Side-chain substitutions in a minibinder against an iron transport ATP-binding protein

The target was the iron complex transport system ATP-binding protein from Alteromonadaceae.

Target sequence: MTDPVLAIHNASITRGNRTLIHNLTGKLRAGEMTAVVGENGCGKSTLLLHLTGIRNTALPVSLLNRPLSAWSPADMAKQRAVMQQHPNTPFAYSTDEILLLGRSLYKEPLALRTAWVARVAQWFDLTHLLGRDIQTLSGGERQRIFLAKAVLQLIPEHQPVNVTPDLRGKLLLLDEPTSALDLRHQRGVMEQLNALTSLGLAVLCISHDINLVSPYCQQMWVLGEGACIAQGSPRNVLTESVLTRCYRTPIELITRPGKPPLVTH

Starting minibinder: MKEFKTDNGLTVLVKAINMGKDDDGDEVLILFVMKDGKDLPFFVLRYKDGKFEVVIDYINSSVEDESLKLSEKEIIKYAKELKKLQ

The two are predicted to dock like this:
């Protein structure tokens, strides 16, 4: 029986006095990518923040069958990582120093931390950026660095670099991880995230680009009208009626053989 | 970054990144090896008092094509030459 990595049990997601998402129930499972889509301001980033457990709220959310409130911050950080859209970066850090921070939770020899930084840097096409001041990078280059740092955080403690890691039970929460990337790197990031899900990683990905993410995700949550108005596979939720409700404008779909439909307007 | 000719006659680009010192005071480095614009698997080396040691040899364990495998002697030679450029 495959218990969910994260479960939401009829939660209402609020910012201040305003409820942005009413009565959300959902699950994130090992080996699956879930995309969250919806208009700006519908609560996507607020939802992600609540799921991190950083706010220490009594939300009805469990991680590995334990309430978020029962986790110590140190233990939670070993199970879930977060990539926010606008990370707060201390100035004067080099890219290799940023990536090494992903291993800071673990007591490991520097050579092992270094090996994982190198391997993950290759996964995300970052080797040419190592050694640079983070402030000299483009927005897209920074995005890939912080994505790689989040992935590094989830590699098991003392994992030999030449042994494929088991990422079951690990959770990656991503806020627009491809928004500043060109088309080649958007595809590369999505393919690498897909490869990590085949190692058991659970991924939640907030995105505005339905057409980019739909081929890679197993589940989609469509937010609209103050609720999650559809949940399921991309093929089942990407309908004109659901998307018209979500975006409050007529939406056209173009059928593709063997792929989720293209969303246009 | 510097171009090298391998013992098998291939041309590769090699980049070294110094990752700092470990708890014993030894420097730890990554060597990335690239051929035709693609990353090959990497090496991790330790350096102390003029001596390099390959401590993680990811490139040879992960490379399917035997012509792309590099000896530790080659890798240490590349590391020595790149360190002189510092």
């Amino acid at each position: 029986m495959t218990d969910p990595v994260l479960a939401i049990h009829n939660a209402s997601i609020t910012r201040g006095n305003r409820t942005l998402i009413h009565n959300l129930t959902g699950k994130l499972r090992a080996g699956e990518m879930t995309a969250v889509v919806g208009e700006n301001g519908c609560g996507k980033s607020t939802l992600l923040l609540h799921l991190t457990g950083i706010r220490n709220t009594a939300l009805p959310v469990s991680l590995l069958n334990r309430p978020l409130s029962a986790w110590s911050p140190a233990d939670m950080a070993k199970q879930r990582a977060v990539m926010q859209q606008h990370p707060n970066t201390p100035f004067a850090y080099s890219t290799d120093e940023i990536l090494l921070l992903g291993r800071s939770l673990y007591k490991e020899p520097l050579a092992l931390r270094t090996a994982w930084v190198a391997r993950v840097a290759q996964w995300f096409d970052l080797t040419h950026l190592l050694g640079r001041d983070i402030q000299t990078l483009s927005g897209g280059e920074r995005q890939r660095i912080f994505l790689a740092k989040a992935v590094l955080q989830l590699i098991p403690e003392h994992q030999p670099v030449n042994v494929t890691p088991d990422l079951r039970g690990k959770l990656l929460l991503l806020d627009e991880p491809t928004s500043a990337l060109d088309l080649r790197h958007q595809r590369g990031v999505m393919e690498q995230l897909n490869a990590l899900t085949s190692l058991g990683l659970a991924v939640l990905c907030i995105s505005h680009d339905i057409n980019l993410v739909s081929p890679y995700c197993q589940q989609m949550w469509v937010l609209g009208e103050g609720a999650c108005i559809a949940q399921g596979s991309p093929r089942n939720v990407l309908t004109e009626s659901v998307l018209t409700r979500c975006y409050r404008t007529p939406i056209e779909l173009i059928t593709r053989p063997g792929k989720p439909p293209l969303v246009t307007h | 970054m510097k171009e090298f000719k391998t013992d098998n006659g291939l041309t590769v680009l090699v980049k070294a990144i110094n990752m700092g010192k470990d708890d014993d005071g030894d420097e730890v480095l990554i060597l990335f090896v690239m051929k035709d614009g693609k990353d090959l698997p990497f090496f991790v080396l330790r350096y102390k008092d003029g001596k390099f040691e390959v401590v993680i040899d990811y490139i040879n364990s992960s490379v399917e094509d035997e012509s792309l495998k590099l000896s530790e002697k080659e890798i240490i030679k590349y590391a020595k030459e790149l360190k002189k450029l510092q």

Nothing was measured in the laboratory, and all structures and outcomes described here are computed predictions.

The first step changed the binder's I to V at position 17 and V to Y at position 28, both in strands. I17 had rested on target L130, and V28 on target L110, A111 and T114. The modelled interaction grew stronger, and the pair entered the baseline. V17 still reached L130, Y28 kept L110 and A111, and binder D22 gained L110, although binder D39 lost its hydrogen bond to T127. The aromatic ring may cover this nonpolar patch better, but neither substitution was tested alone.

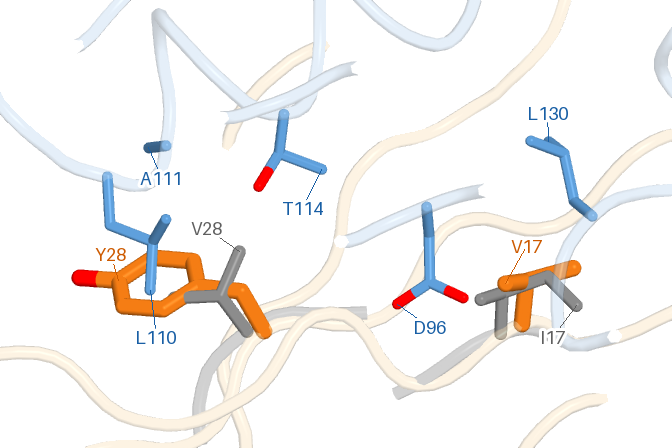
Substitutions at binder positions 17 and 28 near target L110, A111, T114 and L130, with old side chains gray, new ones orange and target residues blue. These views use one predicted model apiece and draw its polar contacts as dashes; the description keeps to bonds found in a majority of the models.

Next came M to N at position 19 and F to L at position 42. The binder's M19 had stretched across target D96, L100, T114 and V117, while F42, in a loop, lay against A115, A118 and R119. The variant was predicted to bind far worse and could not be placed with confidence. Shortening both side chains probably removed too much nonpolar surface.

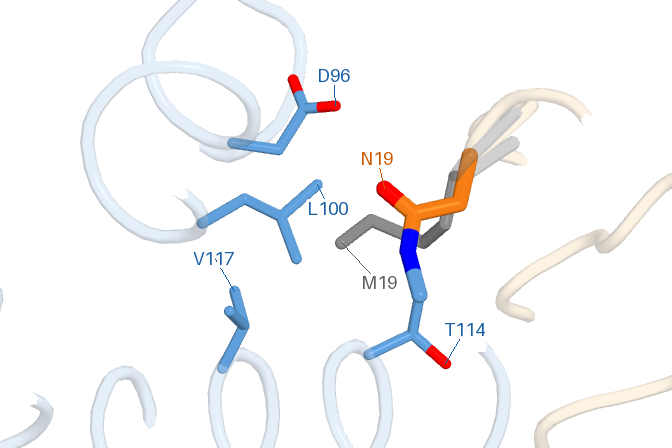
M to N at binder position 19, with target D96, L100, T114 and V117.

Binder F32, a strand residue covering target A118, Q122, T127 and L130, was then changed to V. This was predicted to destabilize the complex. Valine only grazed T127 and L130, and binder K15 lost its hydrogen bond to the T127 backbone, though D39 regained its own to T127. Valine seemed too small to span the site.

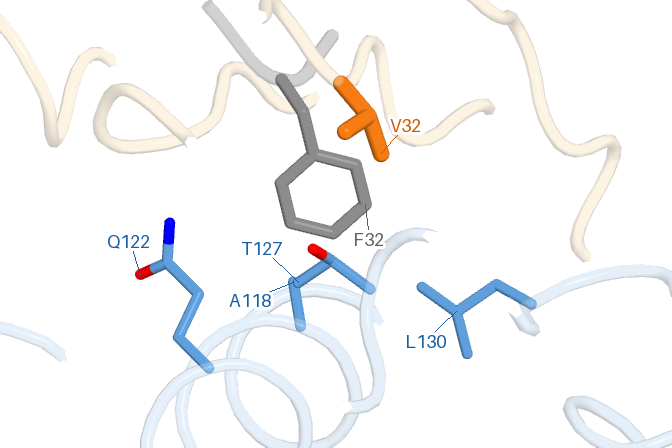
F to V at binder position 32, with target A118, Q122, T127 and L130.

The fourth step substituted V to Q at position 44, where the binder's strand met T114 and A115 of a target helix. The modelled interaction weakened. Glutamine hydrogen-bonded to T114 and the A111 backbone, but binder M19 lost D96 and L100, and I30 lost T114. The new bonds apparently did not make up for the disturbed packing nearby.

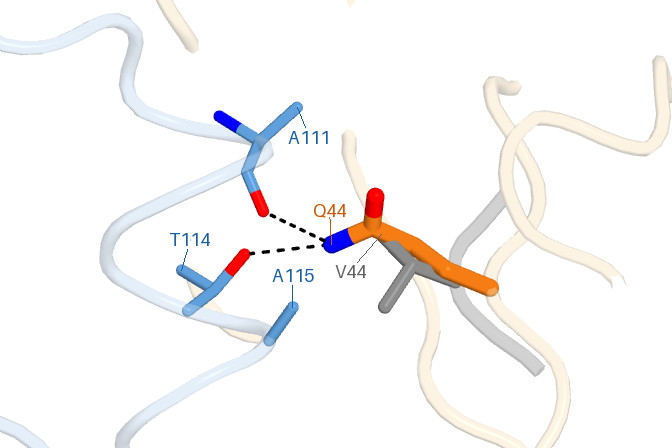
V to Q at binder position 44, with target A111, T114 and A115.

Y to D at position 28 was paired with D to S at position 39. The binder's tyrosine had lain on target L110 and A111, whereas its loop aspartate had only brushed Q122 and T127. Predicted binding fell sharply, and no reliable pose emerged. A charge against a nonpolar patch is a plausible cause, although the serine may have contributed.

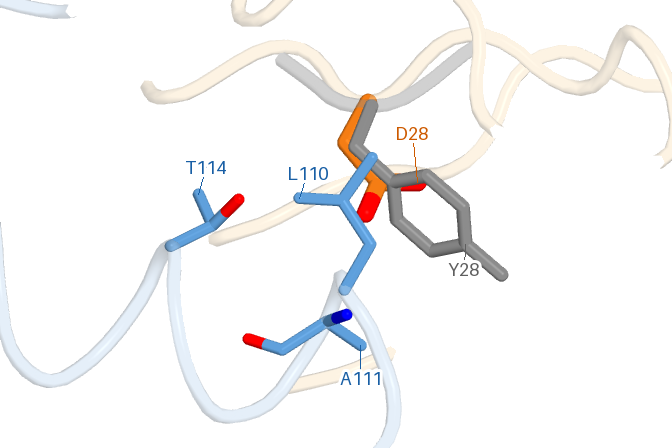
Y to D at binder position 28, laid onto the earlier design's pose, with target L110, A111 and T114.

In the binder's helix, S61 made only faint contact with target N162, and the sixth step changed it to D. The modelled interaction stayed about the same, so serine remained. Aspartate did hydrogen-bond to N162, but such a bond may gain little over those both groups can form with water.

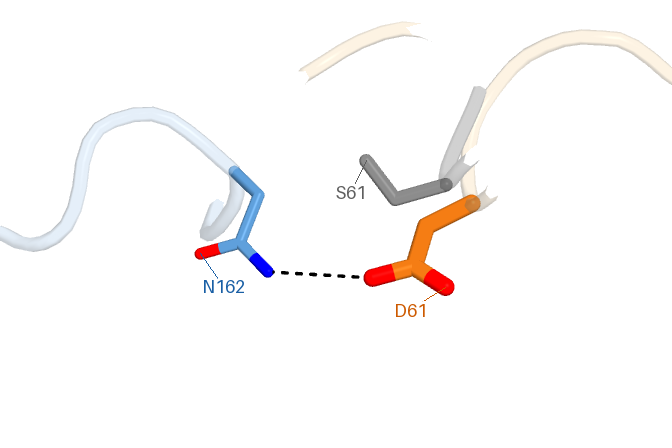
S to D at binder position 61, with target N162.

The same helix then received I to T at position 59, where isoleucine had made no steady target contact. The substitution was predicted to stabilize the complex and was carried forward. The backbones of binder T59 and D57 hydrogen-bonded to target N162, and binder V44 and I56 gained A111, while K15 lost its bond to T127. Because the new bonds came from the backbone, a small repositioning seemed likelier than a direct side-chain effect.

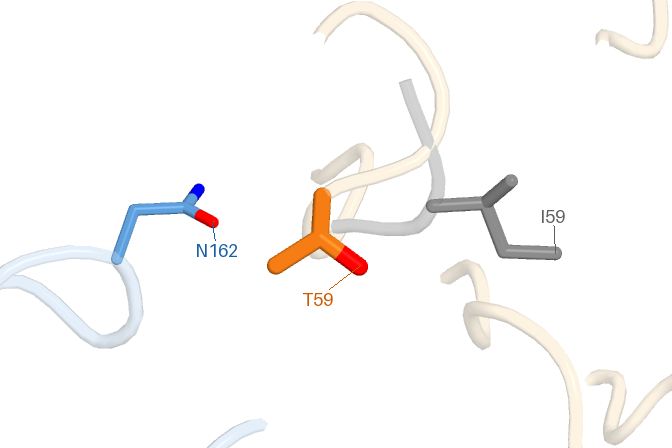
I to T at binder position 59, with target N162.

The eighth step substituted T to L at position 59, the residue whose backbone now bonded to target N162. The resulting design was predicted to bind better and became the baseline. Leucine had no steady target contact, and the D57 bond disappeared, but binder S61 bonded to N162 and K15 recovered the T127 backbone. Position 59 perhaps acted through the shape of the helix; its contacts do not explain why leucine outdid both threonine and isoleucine.

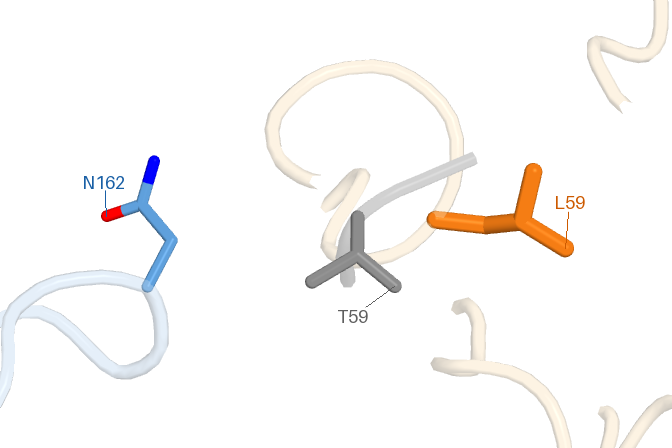
T to L at binder position 59, with target N162.

L to V at position 40 altered a binder loop residue whose backbone hydrogen-bonded to target Q122. A weaker modelled interaction followed. V40 scarcely reached Q122, and binder S61 lost its bond to N162. Valine branches close to the backbone and may have disfavored the loop shape needed to meet Q122.

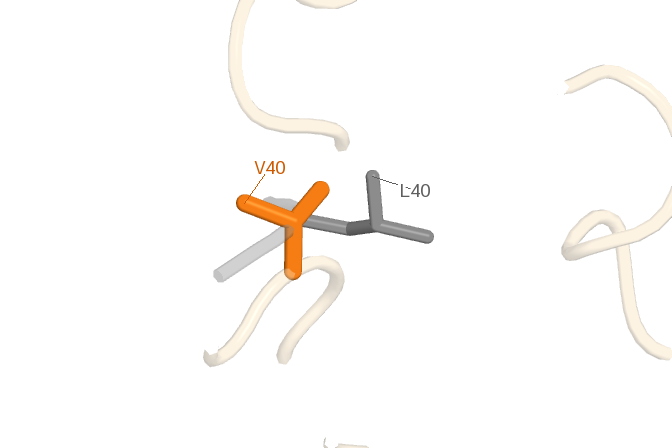
L to V at binder position 40, with no target residue close enough to be drawn.

The tenth step made M to L at position 19, where the binder's methionine lay over target D96, L100, T114 and V117. The design was predicted to bind worse. Leucine kept D96 and T114 but missed the nonpolar L100 and V117, suggesting that the site needed the reach of an unbranched chain as well as hydrophobicity.

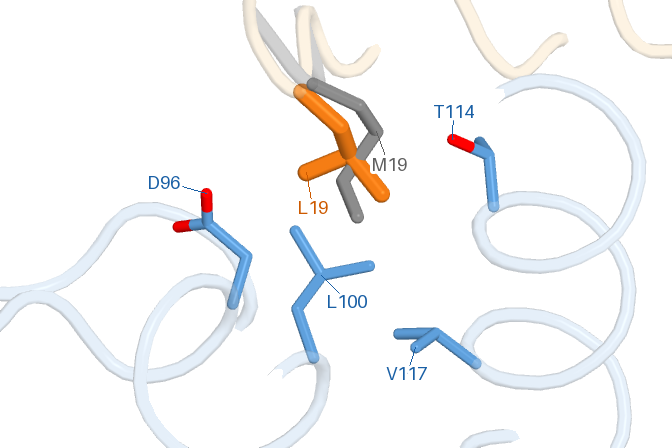
M to L at binder position 19, with target D96, L100, T114 and V117.

V to L at position 55 was combined with Y to F at position 58. Binder V55 had hardly met target A111, while Y58 lay against R119, V161 and N162 and hydrogen-bonded to R119. Together they were predicted to destabilize the complex. L55 settled on A111 and F58 kept the ring's packing, but the R119 bond was gone, as was binder D22's contact with L110. The missing hydroxyl was a likely cause, though it was not isolated.

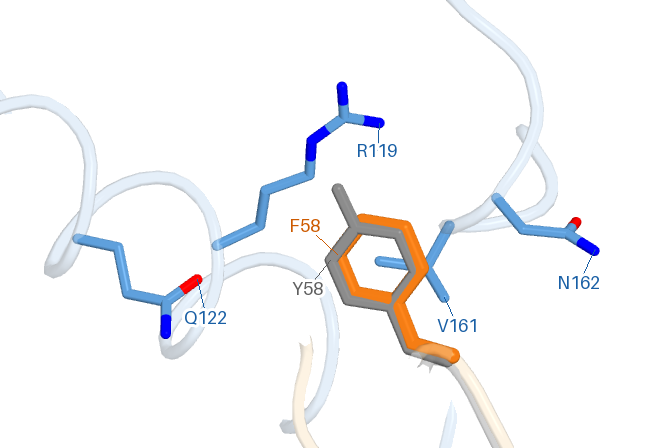
Y to F at binder position 58, with target R119, Q122, V161 and N162.

The twelfth step joined M to N at position 19 with I to V at position 56. Binder M19 had contacted target D96, L100, T114 and V117, and I56, in a strand, A111 and A115. The modelled interaction became much weaker. V56 retained its partners and binder V55 gained A111, whereas N19 kept only T114, with a new hydrogen bond. This pointed to lost packing at position 19, without excluding a cost from the valine.

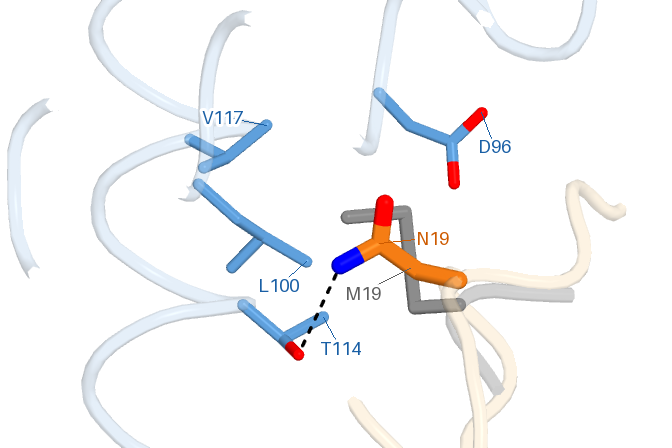
M to N at binder position 19, with target D96, L100, T114 and V117.

I to L at position 56 was then made alone, at the binder residue resting on target A111 and A115. Predicted binding was far worse. Leucine kept A115 but exchanged A111 for V161. Since the two side chains are isomers, shape probably mattered, although this modest shift does not fully explain so large a loss.

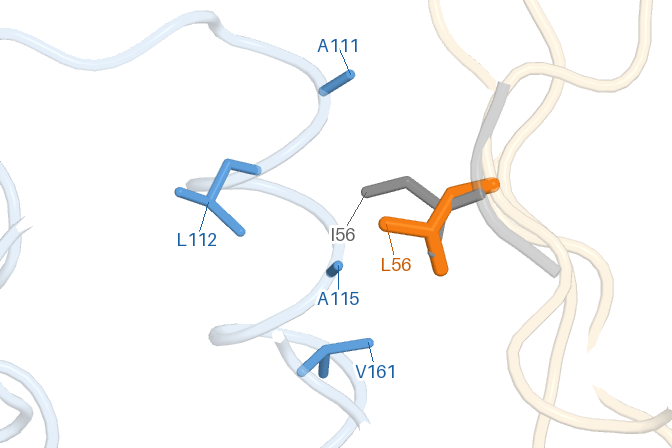
I to L at binder position 56, with target A111, L112, A115 and V161.

Another step introduced M to Q at position 19 and L to K at position 40. The binder's methionine had covered target D96, L100, T114 and V117, and the leucine's backbone had bonded to Q122. The pair was predicted to destabilize the complex severely, and the binder's placement became uncertain. Glutamine has about the length of methionine, so its polar tip may have suited L100 and V117 poorly, but the lysine's share was unknown.

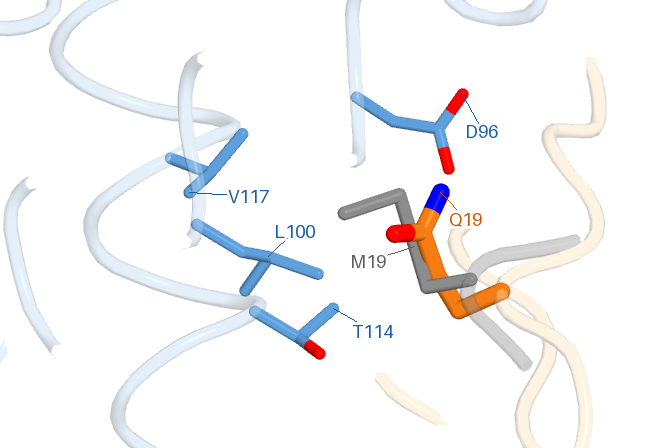
M to Q at binder position 19, laid onto the earlier design's pose, with target D96, L100, T114 and V117.

Binder D39, by now only skimming target Q122, was changed to T. The modelled interaction got weaker, even though threonine made fuller contact with Q122. The contacts offered no explanation; aspartate may simply have suited the loop better.

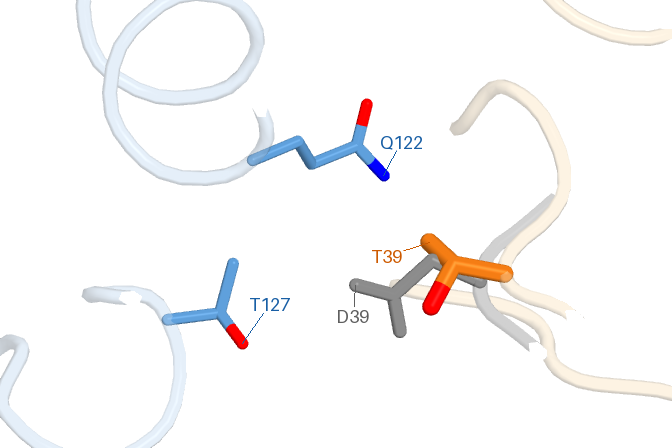
D to T at binder position 39, with target Q122 and T127.

The sixteenth step made F to M at position 32, whose ring lay on target A118, Q122, T127 and L130. This variant was predicted to bind worse. Methionine kept all those partners, and hydrogen bonds appeared from binder K15 to the L130 backbone and from D39 to T127. Taken with the valine result, this suggested that a broad, rigid ring filled the site better than a small or flexible chain.

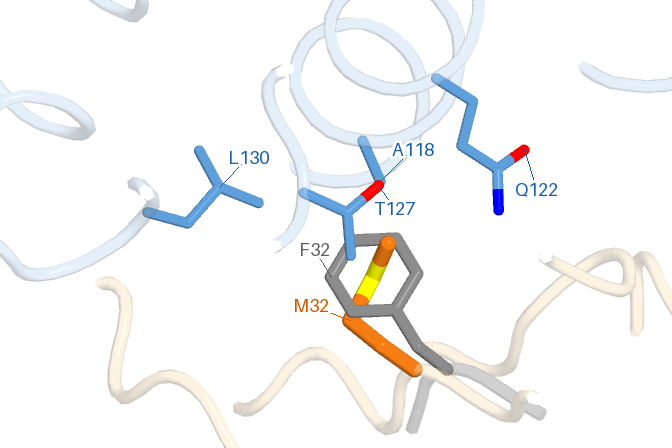
F to M at binder position 32, with target A118, Q122, T127 and L130.

D to F at position 39 and L to Y at position 40 were made together in the binder's loop. D39 had lightly touched target Q122, to which the L40 backbone was hydrogen-bonded. The modelled interaction weakened greatly. F39 reached T127, but Y40 lost the Q122 bond and binder K15 lost its bond to the T127 backbone. The rings may have crowded this polar edge of the site.

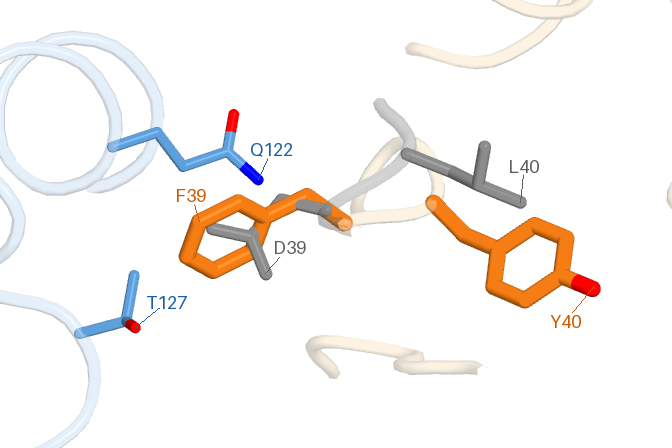
D to F at binder position 39 and L to Y at position 40, with target Q122 and T127.

The best design was the baseline from the eighth step, which differed from the start by I to V at position 17, V to Y at position 28 and I to L at position 59. It was predicted to bind far better than the starting design, with a confidently modelled interface.

Final sequence: MKEFKTDNGLTVLVKAVNMGKDDDGDEYLILFVMKDGKDLPFFVLRYKDGKFEVVIDYLNSSVEDESLKLSEKEIIKYAKELKKLQ

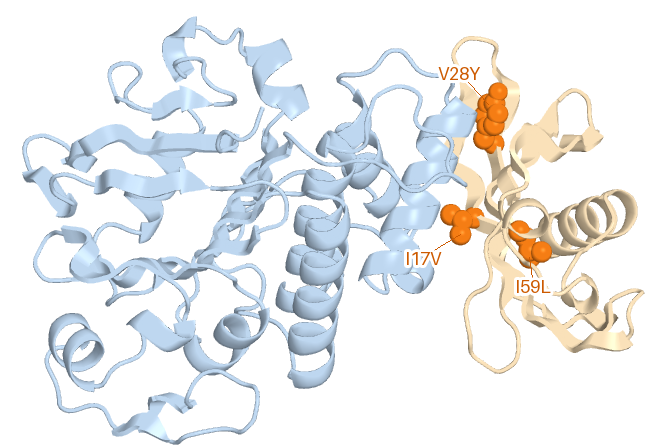
The final complex, with the target pale blue, the binder pale orange and side chains that differ from the start as orange spheres.

Overall, the predictions favored well-fitted nonpolar side chains against the target helix running from L110 to Q122. On the binder, these were a long, flexible methionine at 19, an aromatic ring at 32, a compact valine at 44 and isoleucine at 56, supported by I30 and F42. Y28 on target L110 and A111 and V17 on L130 were favored as a pair, and leucine was preferred at 59 despite having no steady contact. Around this core lay hydrogen bonds from binder K15 to the T127 backbone, the L40 backbone to Q122, Y58 to R119 and S61 to N162. The predictions argued against polar residues in the core, smaller or differently branched replacements there, and the changes tried at loop positions 39 and 40, where added contacts did not bring stronger modelled binding.